Designing an antibody Fv against an HPF/RaiA family ribosome-associated protein

The site on this HPF/RaiA family protein from Pseudomonadota poses a problem of mixed charge. One helix displays glutamates around a histidine and an isoleucine, while its neighbour carries arginine and lysine, so a binder has to accommodate both charges and the greasy surface between them. Nothing here is assayed: all structures and effects on binding are a model's predictions.

Target: MQVQTNTDSNIQGRESIAEHVEQVLESTLARFRDRITRVEVHLSDVNAGKGGDDDKKAVMEVRPAGAAPTVVSATAGNLRDAIKGAAAKLVSALEHSLGKQSNHHRGPPAPSDPVADVGDEDVGIDAPR

Starting Fv: VH: QVQLTESGPGLVAPSQSLSITCTVSGFSLTSYTVHWVRQPPGKGLEWLVVIRKKDNKYYNSALKSRLSISKDNSKSQVFLKMNSLQTDDTAMYYCARQSPLDYWGQGTTLTVSS VL: DIELTQSPATLSVTPGDSVSLSCRASQSVDEFLHWYQQKSHESPRLLIKYADERDSGIPSRFSGSGSGTDFTLSINSVETEDFGMYFCQQTFTDPYTFGGGTKLEIK

The two are predicted to dock like this:
């Protein structure tokens, strides 16, 4: 599973934050590993330290095999909580979309994506079986 | 089981160079970040350097000119090198995994004696 | 670099007392602040990660709080095994600096 994290220019600690996001998603999405090749994450600070509540935002997009893309977001007063909130929403959304619609198949489906794309993207993340 | 083990020369003369090895098991250096931390006798912890899984390296600002870090993923080893040793480089040297530092080695003592 | 200031430098208590240790950052570290315990002649041990999450196996008498620049480690009803050094560390911005430590000792 490949995780790509992009941050607004006004967010400090970009490499450290990207490493944290990757750790969170690798743990949180472990049970969906067979269905997910890539997660895109966008982090922003809407007020750039202005005195508003919930000024940090995390947006996460995943494209599960054989399903439509899923996009979630969360806001919080700090980046760590925004990331945690968005990851929890992503798990919930994937449980609903994949658990209910794919109850009947046991093996990896024949994906509409080329096998080469899955193979190319799964360095460090195994493709389904 | 995750393990980190430091090995080094123990005793080194001033102005010489140090090389310490961290050997890891139970995880891959292509998937995890490794840090070096030192502790002078009776003193606190001083963060030295990190090498990330993609080989990005970040150093303690005060020591940057004397430090280098490298790794050999196939041997599961991380190498710390420090030049121009002085007596105040005497410390316990630890390697540790990830951010936060969830697994620590037992440390290896370096004594720099004139 | 981000400077972490721990206070007090030494805290002398009787087992059963409840205590709070302070860590203050020179600029915001969000919640990327962690606490370690080091007993005599041992390697440090991760206690609290990300300001308030206990690491696996850490007793519930340890708790953390704070965000931004001001952080607290609390120990409810100190036990004899808790005496030693306590360090905070930030991992928000490289370099990943440590605080100077607080020694928790028996009164």
């Amino acid at each position: 599973m490949q995780v790509q994290t992009n941050t607004d220019s006004n967010i400090q600690g970009r490499e450290s934050i990207a490493e944290h996001v990757e750790q969170v998603l690798e743990s949180t999405l472990a049970r969906f590993r067979d269905r997910i090749t890539r997660v895109e994450v966008h982090l922003s600070d809407v007020n750039a330290g202005k005195g508003g509540d919930d000024d940090k935002k995390a947006v996460m997009e995943v494209r599960p095999a054989g399903a439509a893309p899923t996009v979630v977001s969360a806001t919080a007063g700090n980046l760590r909580d925004a990331i945690k909130g968005a990851a929890a929403k992503l798990v919930s959304a994937l449980e609903h979309s994949l658990g209910k619609q794919s109850n009947h198949h046991r093996g990896p489906p024949a994906p509409s994506d080329p096998v080469a794309d899955v193979g190319d993207e799964d360095v460090g993340i195994d493709a389904p079986r | 089981q995750v393990q980190l083990t430091e090995s080094g020369p123990g005793l080194v003369a001033p102005s010489q160079s140090l090389s310490i090895t961290c050997t890891v098991s139970g995880f891959s250096l292509t998937s995890y970040t490794v840090h070096w931390v030192r502790q002078p006798p009776g003193k606190g912890l001083e963060w030295l350097v990190v090498i990330r899984k993609k080989d990005n390296k970040y150093y303690n600002s005060a020591l940057k000119s004397r430090l280098s870090i490298s790794k050999d993923n196939s041997k599961s080893q991380v190498f710390l090198k420090m030049n121009s040793l002085q007596t105040d480089d005497t410390a316990m040297y630890y390697c540790a995994r990830q951010s936060p530092l969830d697994y620590w080695g037992q440390g290896t003592t370096l004594t720099v004696s004139s | 670099d981000i400077e972490l200031t721990q206070s007090p430098a030494t805290l002398s208590v009787t087992p059963g007392d409840s205590v709070s240790l302070s860590c203050r950052a020179s600029q915001s570290v969000d919640e990327f602040l962690h606490w370690y315990q080091q007993k005599s002649h041992e390697s440090p041990r991760l206690l609290i990660k990300y300001a308030d999450e206990r690491d696996s196996g850490i007793p519930s008498r340890f708790s953390g709080s704070g965000s931004g620049t001001d952080f607290t480690l609390s120990i409810n009803s100190v036990e004899t095994e808790d005496f030693g050094m306590y360090f905070c560390q930030q991992t928000f911005t490289d370099p990943y600096t440590f605080g100077g430590g607080t020694k928790l000792e028996i009164k």

HC and LC mean the binder's heavy and light chains, each numbered sequentially; residues without a chain label are the target's. Initially, HC faces E15, E19, E22 and Q23, while LC reaches from Q12 to H20 and across to N78, L79 and R80. Each mutant is built on and compared with the template, the best design so far.

1. The mutation is Y to H at HC position 32, in CDR-H1, where tyrosine makes no lasting target contact. Predicted affinity roughly matches the template's. Histidine finds no partner either, probably explaining the indifference, although a few contacts elsewhere change. The template stays.

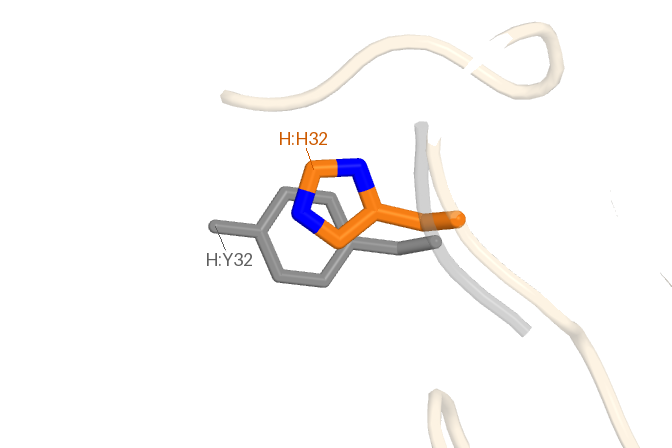
Y to H at HC 32, with no target residue near enough to draw; close-ups show old side chains gray, new ones orange and target residues blue. Here and below, any dashes link polar atoms that lie close in one sampled model; some don't hold up in repeat predictions, and the text doesn't count them.

2. Next is Y to R at LC position 50, in CDR-L2, whose tyrosine hydrogen-bonds to H20 and lies against H20 and R80. Once arginine is in place, the Fv is predicted to bind more loosely. It keeps the H20 contacts but trades packing against R80 for a backbone hydrogen bond. The pose moves, and LC D30 loses its hold on N78 and the L79 backbone. A positive charge probably suits R80's surroundings less than a ring does.

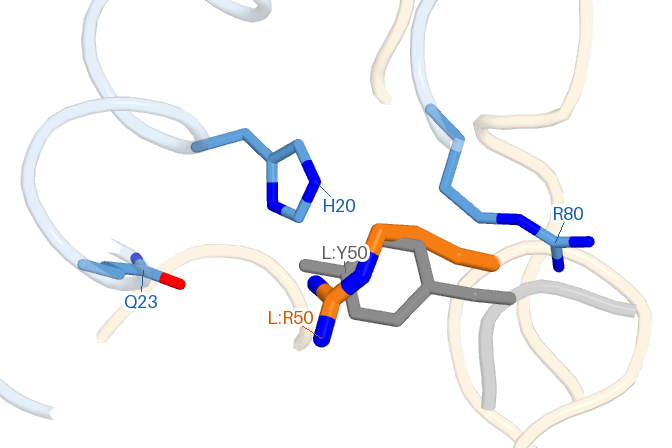
Y to R at LC 50, with H20, Q23 and R80.

3. This mutant combines S to N at HC position 99, Y to Q at LC 50 and E to F at LC 53. The serine makes a backbone hydrogen bond with Q23, the tyrosine touches H20 and R80, and the glutamate salt-bridges R80. With these applied, predicted binding is reduced. Asparagine adds contact with E19, glutamine still reaches H20 and R80, and phenylalanine meets R80 without pairing its charge. Losing the salt bridge or the tyrosine ring could be responsible.

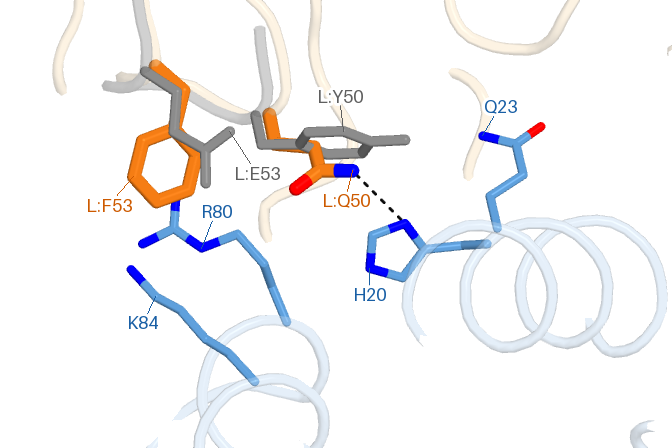
Y to Q at LC 50 and E to F at LC 53, with H20, Q23, R80 and K84.

4. Here we have R to L at HC position 52, D to E at LC 30 and F to Q at LC 32. The arginine salt-bridges E15 and E19, the aspartate hydrogen-bonds to the L79 and R80 backbone, and the phenylalanine rests against H20 and R80. Predicted affinity falls far below the template's. The model cannot place this mutant reliably, so there are no new contacts to read and no single mutation to blame.

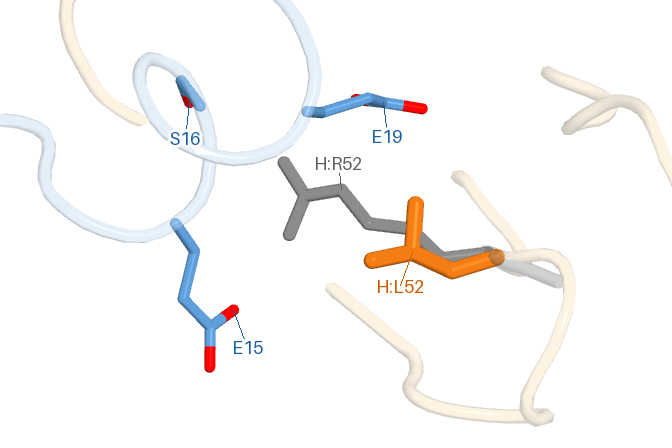
R to L at HC 52, overlaid on the template's pose, with E15, S16 and E19.

5. Now take Y to W at LC position 50, again replacing the ring that meets H20 and R80. With tryptophan there, the Fv is expected to bind about as before. It lies against both residues but drops the H20 hydrogen bond, suggesting that a broad aromatic face matters more than the hydroxyl. The template keeps tyrosine.

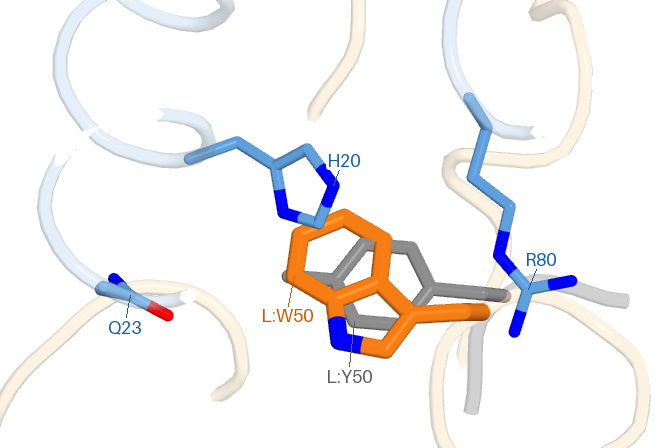
Y to W at LC 50, with H20, Q23 and R80.

6. The mutation is T to S at LC position 91, in CDR-L3, where threonine only grazes S16. With it applied, predicted binding is enhanced, and this becomes the template. Serine also just brushes S16, while the HC Y58 hydrogen bond to E15 and the LC F92 contact with Q12 disappear. The contacts do not explain the gain; perhaps removing a methyl group lets the loop settle.

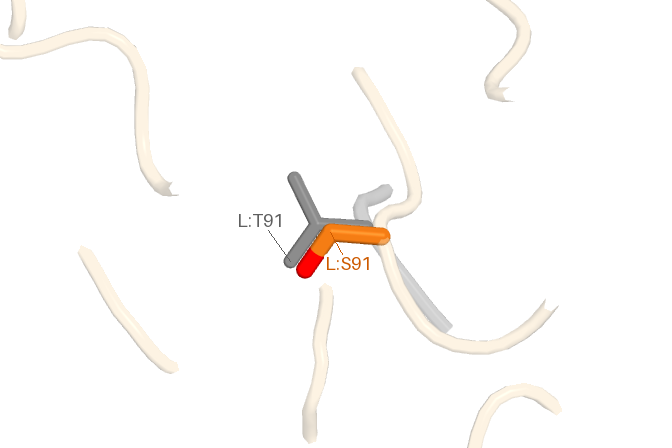
T to S at LC 91, with no target residue near enough to draw.

7. Next is T to S at HC position 33, whose threonine hydrogen-bonds to E19 and sits against it. Predicted affinity is level with the new template's. Serine gives up the packing but keeps the hydrogen bond, so the methyl group seems dispensable. Threonine stays.

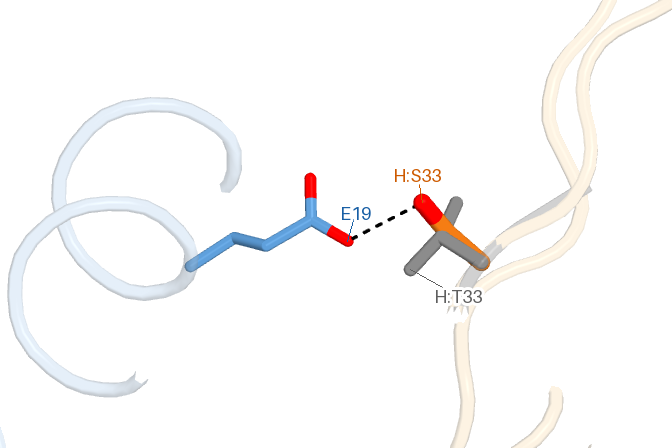
T to S at HC 33, with E19.

8. Y to H at HC position 32 returns on this template, where the tyrosine still lacks a steady partner. Once it is made, the modelled Fv binds much as before. Histidine again makes no persistent contact, consistent with a position outside the working interface, and is not kept.

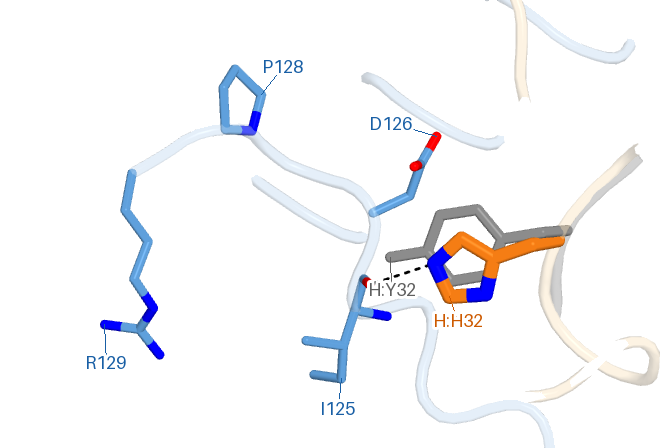
Y to H at HC 32, with I125, D126, P128 and R129.

9. This mutant has S to P at HC position 99, the CDR-H3 residue with a backbone hydrogen bond to Q23. With proline, binding is predicted to be maintained. That bond is lost, leaving a glancing contact, as is the HC R52 salt bridge to E15, while HC Y58 settles against E15. Neither lost interaction appears essential, and the template is unchanged.

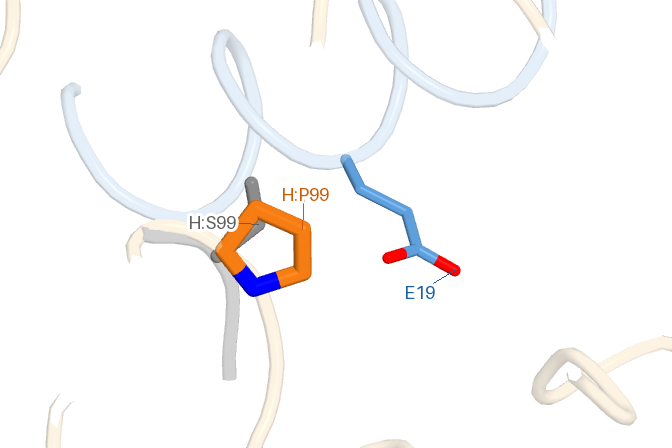
S to P at HC 99, with E19.

10. Here the mutation is F to T at LC position 32, in CDR-L1, where the ring lies against H20 and R80. Predicted affinity drops sharply relative to the template. No trustworthy pose emerges. A short, branched side chain probably cannot fill the space the ring occupies between the helices.

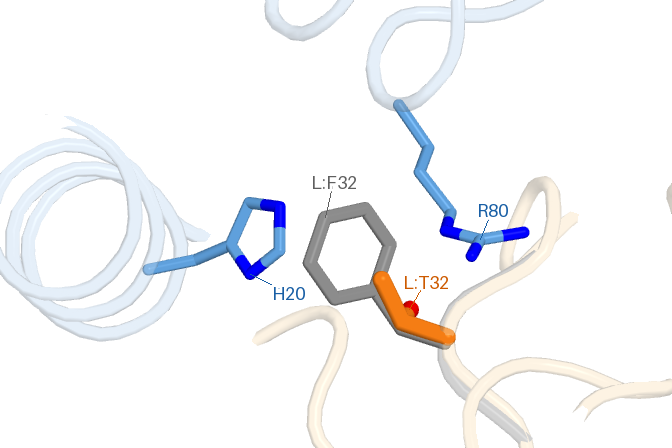
F to T at LC 32, overlaid on the template's pose, with H20 and R80.

11. Next comes Y to L at LC position 96, whose tyrosine leans on S16. Once leucine is in, the Fv is expected to bind about as tightly. Leucine hardly reaches S16, and the pose shifts: HC R52 swaps E19 for E22, HC H35 hydrogen-bonds to E19, and LC D52 loses its R80 salt bridge. The row of glutamates seems to offer alternative partners that offset the losses. Tyrosine stays.

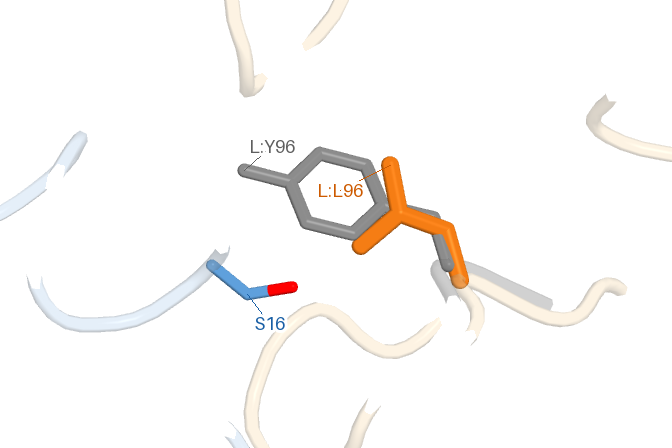
Y to L at LC 96, with the template overlaid on the new pose and S16 shown.

12. The mutation is D to V at LC position 30, where aspartate nestles against N78 and L79 and hydrogen-bonds to the L79 and R80 backbone. With valine, predicted binding is greatly reduced, and the model finds no dependable placement. Backbone NH groups at the start of a helix are natural partners for a carboxylate, and valine would likely cover them without satisfying them.

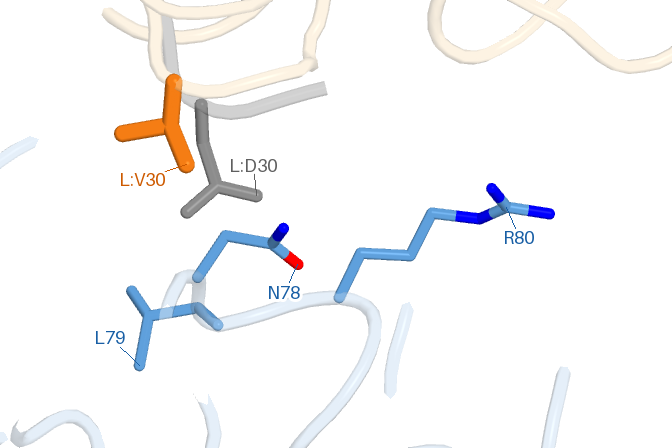
D to V at LC 30, overlaid on the template's pose, with N78, L79 and R80.

13. This mutant combines S to R at HC position 31, E to A at LC 31 and F to Y at LC 32. The serine has no steady contact, the glutamate engages N78 and R80 but sits near the like-charged D81, and the phenylalanine meets H20 and R80. Predicted affinity increases, making this the template. Arginine only skims E26, alanine still touches R80, and tyrosine lies against I17 and H20, hydrogen-bonding to the latter. LC Y50 moves its hydrogen bond from H20 to Q23. Relieved repulsion and the new hydroxyl are both plausible causes, but no mutant separates the three changes.

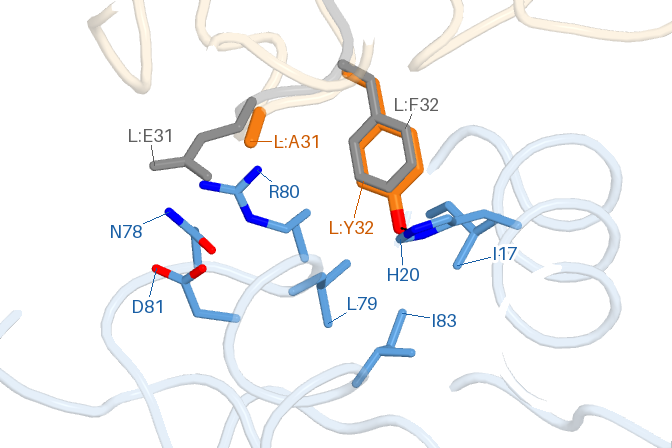
F to Y at LC 32 and E to A at LC 31, with I17, H20, N78, L79, R80, D81 and I83.

14. Now HC takes R to Y at position 52, Q to N at 98 and S to P at 99. The arginine salt-bridges E15 and E19, the glutamine grazes Q23, and the serine has its backbone hydrogen bond there. Once these are made, the Fv is predicted to bind as before. Tyrosine rests against both glutamates, asparagine brushes E19 and Q23, and proline retains the backbone bond. Added packing may offset the lost charge pairs. None is carried forward.

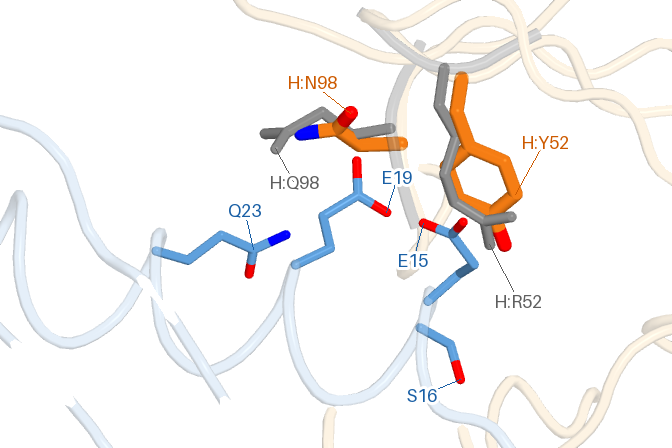
R to Y at HC 52 and Q to N at HC 98, with E15, S16, E19 and Q23.

15. R to Y at HC position 52 now comes alone, replacing the arginine paired with E15 and E19. With it applied, predicted binding is maintained. Tyrosine contacts only E15, while LC Y32 gains R80 and LC F92 forms a backbone hydrogen bond with G13. The salt bridges may be worth little net energy, as is common near solvent. The template keeps arginine.

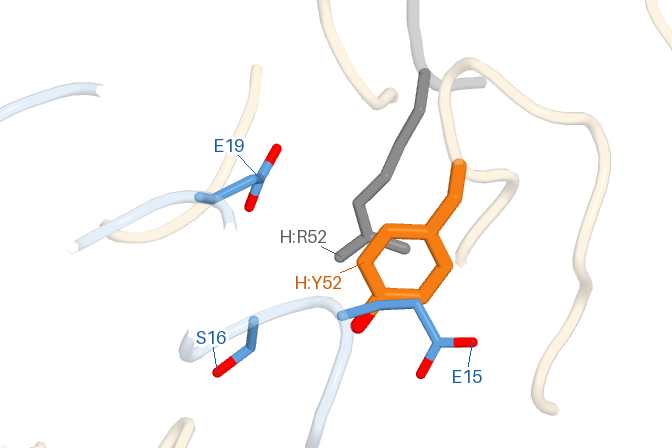
R to Y at HC 52, with E15, S16 and E19.

16. This mutant has N to Y at HC position 56, Q to S at HC 98 and Y to T at LC 32. The asparagine hydrogen-bonds to E15, the glutamine skims Q23, and the tyrosine engages I17 and H20. Predicted affinity decreases steeply against the template. HC Y56 touches E15 without a hydrogen bond, HC S98 remains marginal, and LC T32 loses steady contact altogether. Given mutant 10, the missing ring is the likeliest cause, though the HC mutations may contribute.

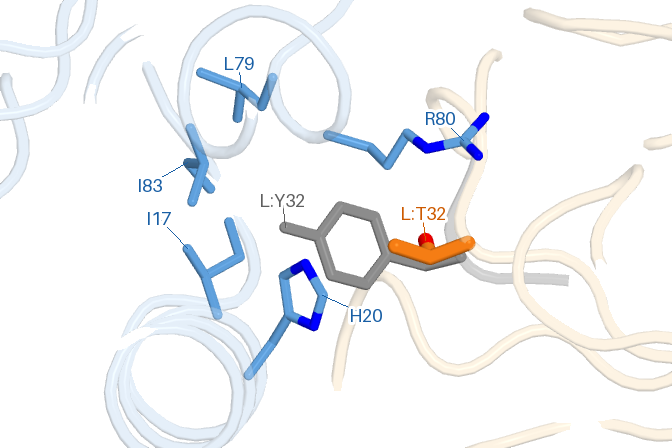
Y to T at LC 32, with I17, H20, L79, R80 and I83.

17. S to P at HC position 99 is tried alone on this template, where serine makes its backbone hydrogen bond with Q23. With proline in place, the modelled Fv binds about as before. Proline keeps the bond and also presses against Q23, suggesting that the serine hydroxyl contributes little. The template stays.

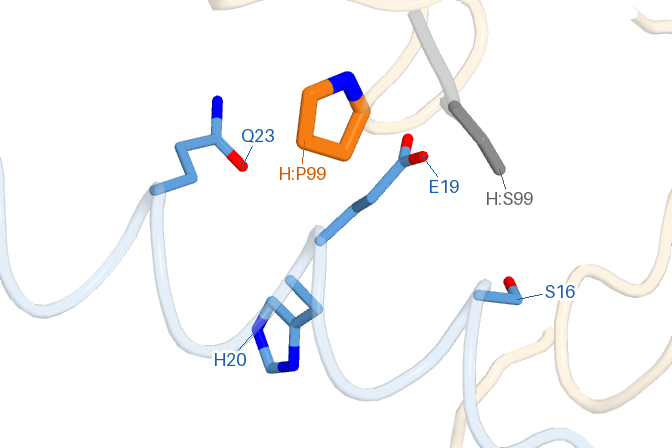
S to P at HC 99, with S16, E19, H20 and Q23.

The best design overall is mutant 13, carrying T to S at LC 91, S to R at HC 31, E to A at LC 31 and F to Y at LC 32. It is predicted to bind far better than the starting Fv, with a confidently modelled interface.

Final Fv: VH: QVQLTESGPGLVAPSQSLSITCTVSGFSLTRYTVHWVRQPPGKGLEWLVVIRKKDNKYYNSALKSRLSISKDNSKSQVFLKMNSLQTDDTAMYYCARQSPLDYWGQGTTLTVSS VL: DIELTQSPATLSVTPGDSVSLSCRASQSVDAYLHWYQQKSHESPRLLIKYADERDSGIPSRFSGSGSGTDFTLSINSVETEDFGMYFCQQSFTDPYTFGGGTKLEIK

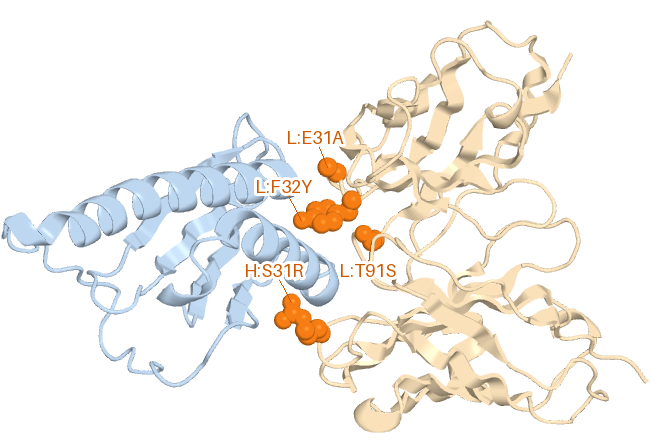
The final complex, with the target pale blue, the binder pale orange and side chains that differ from the start as orange spheres.

So what does this target want? The predictions favor a CDR-L1 anchor, with aspartate at LC 30 against the L79 and R80 backbone and an aromatic ring at LC 32 beside H20. They also favor tyrosine or tryptophan at LC 50, and serine over threonine at LC 91. In the best design, LC D52 and LC E53 pair with R80, the latter also with K84, while alanine at LC 31 avoids placing an acid near D81.

The HC side appears more forgiving. HC T33, R52, K53, N56 and Y58 meet E15, E19 and E22, but serine serves at HC 33, tyrosine at HC 52 and proline at HC 99. The clearest things to avoid, on these predictions, are valine at LC 30, threonine in place of the ring at LC 32, and arginine at LC 50.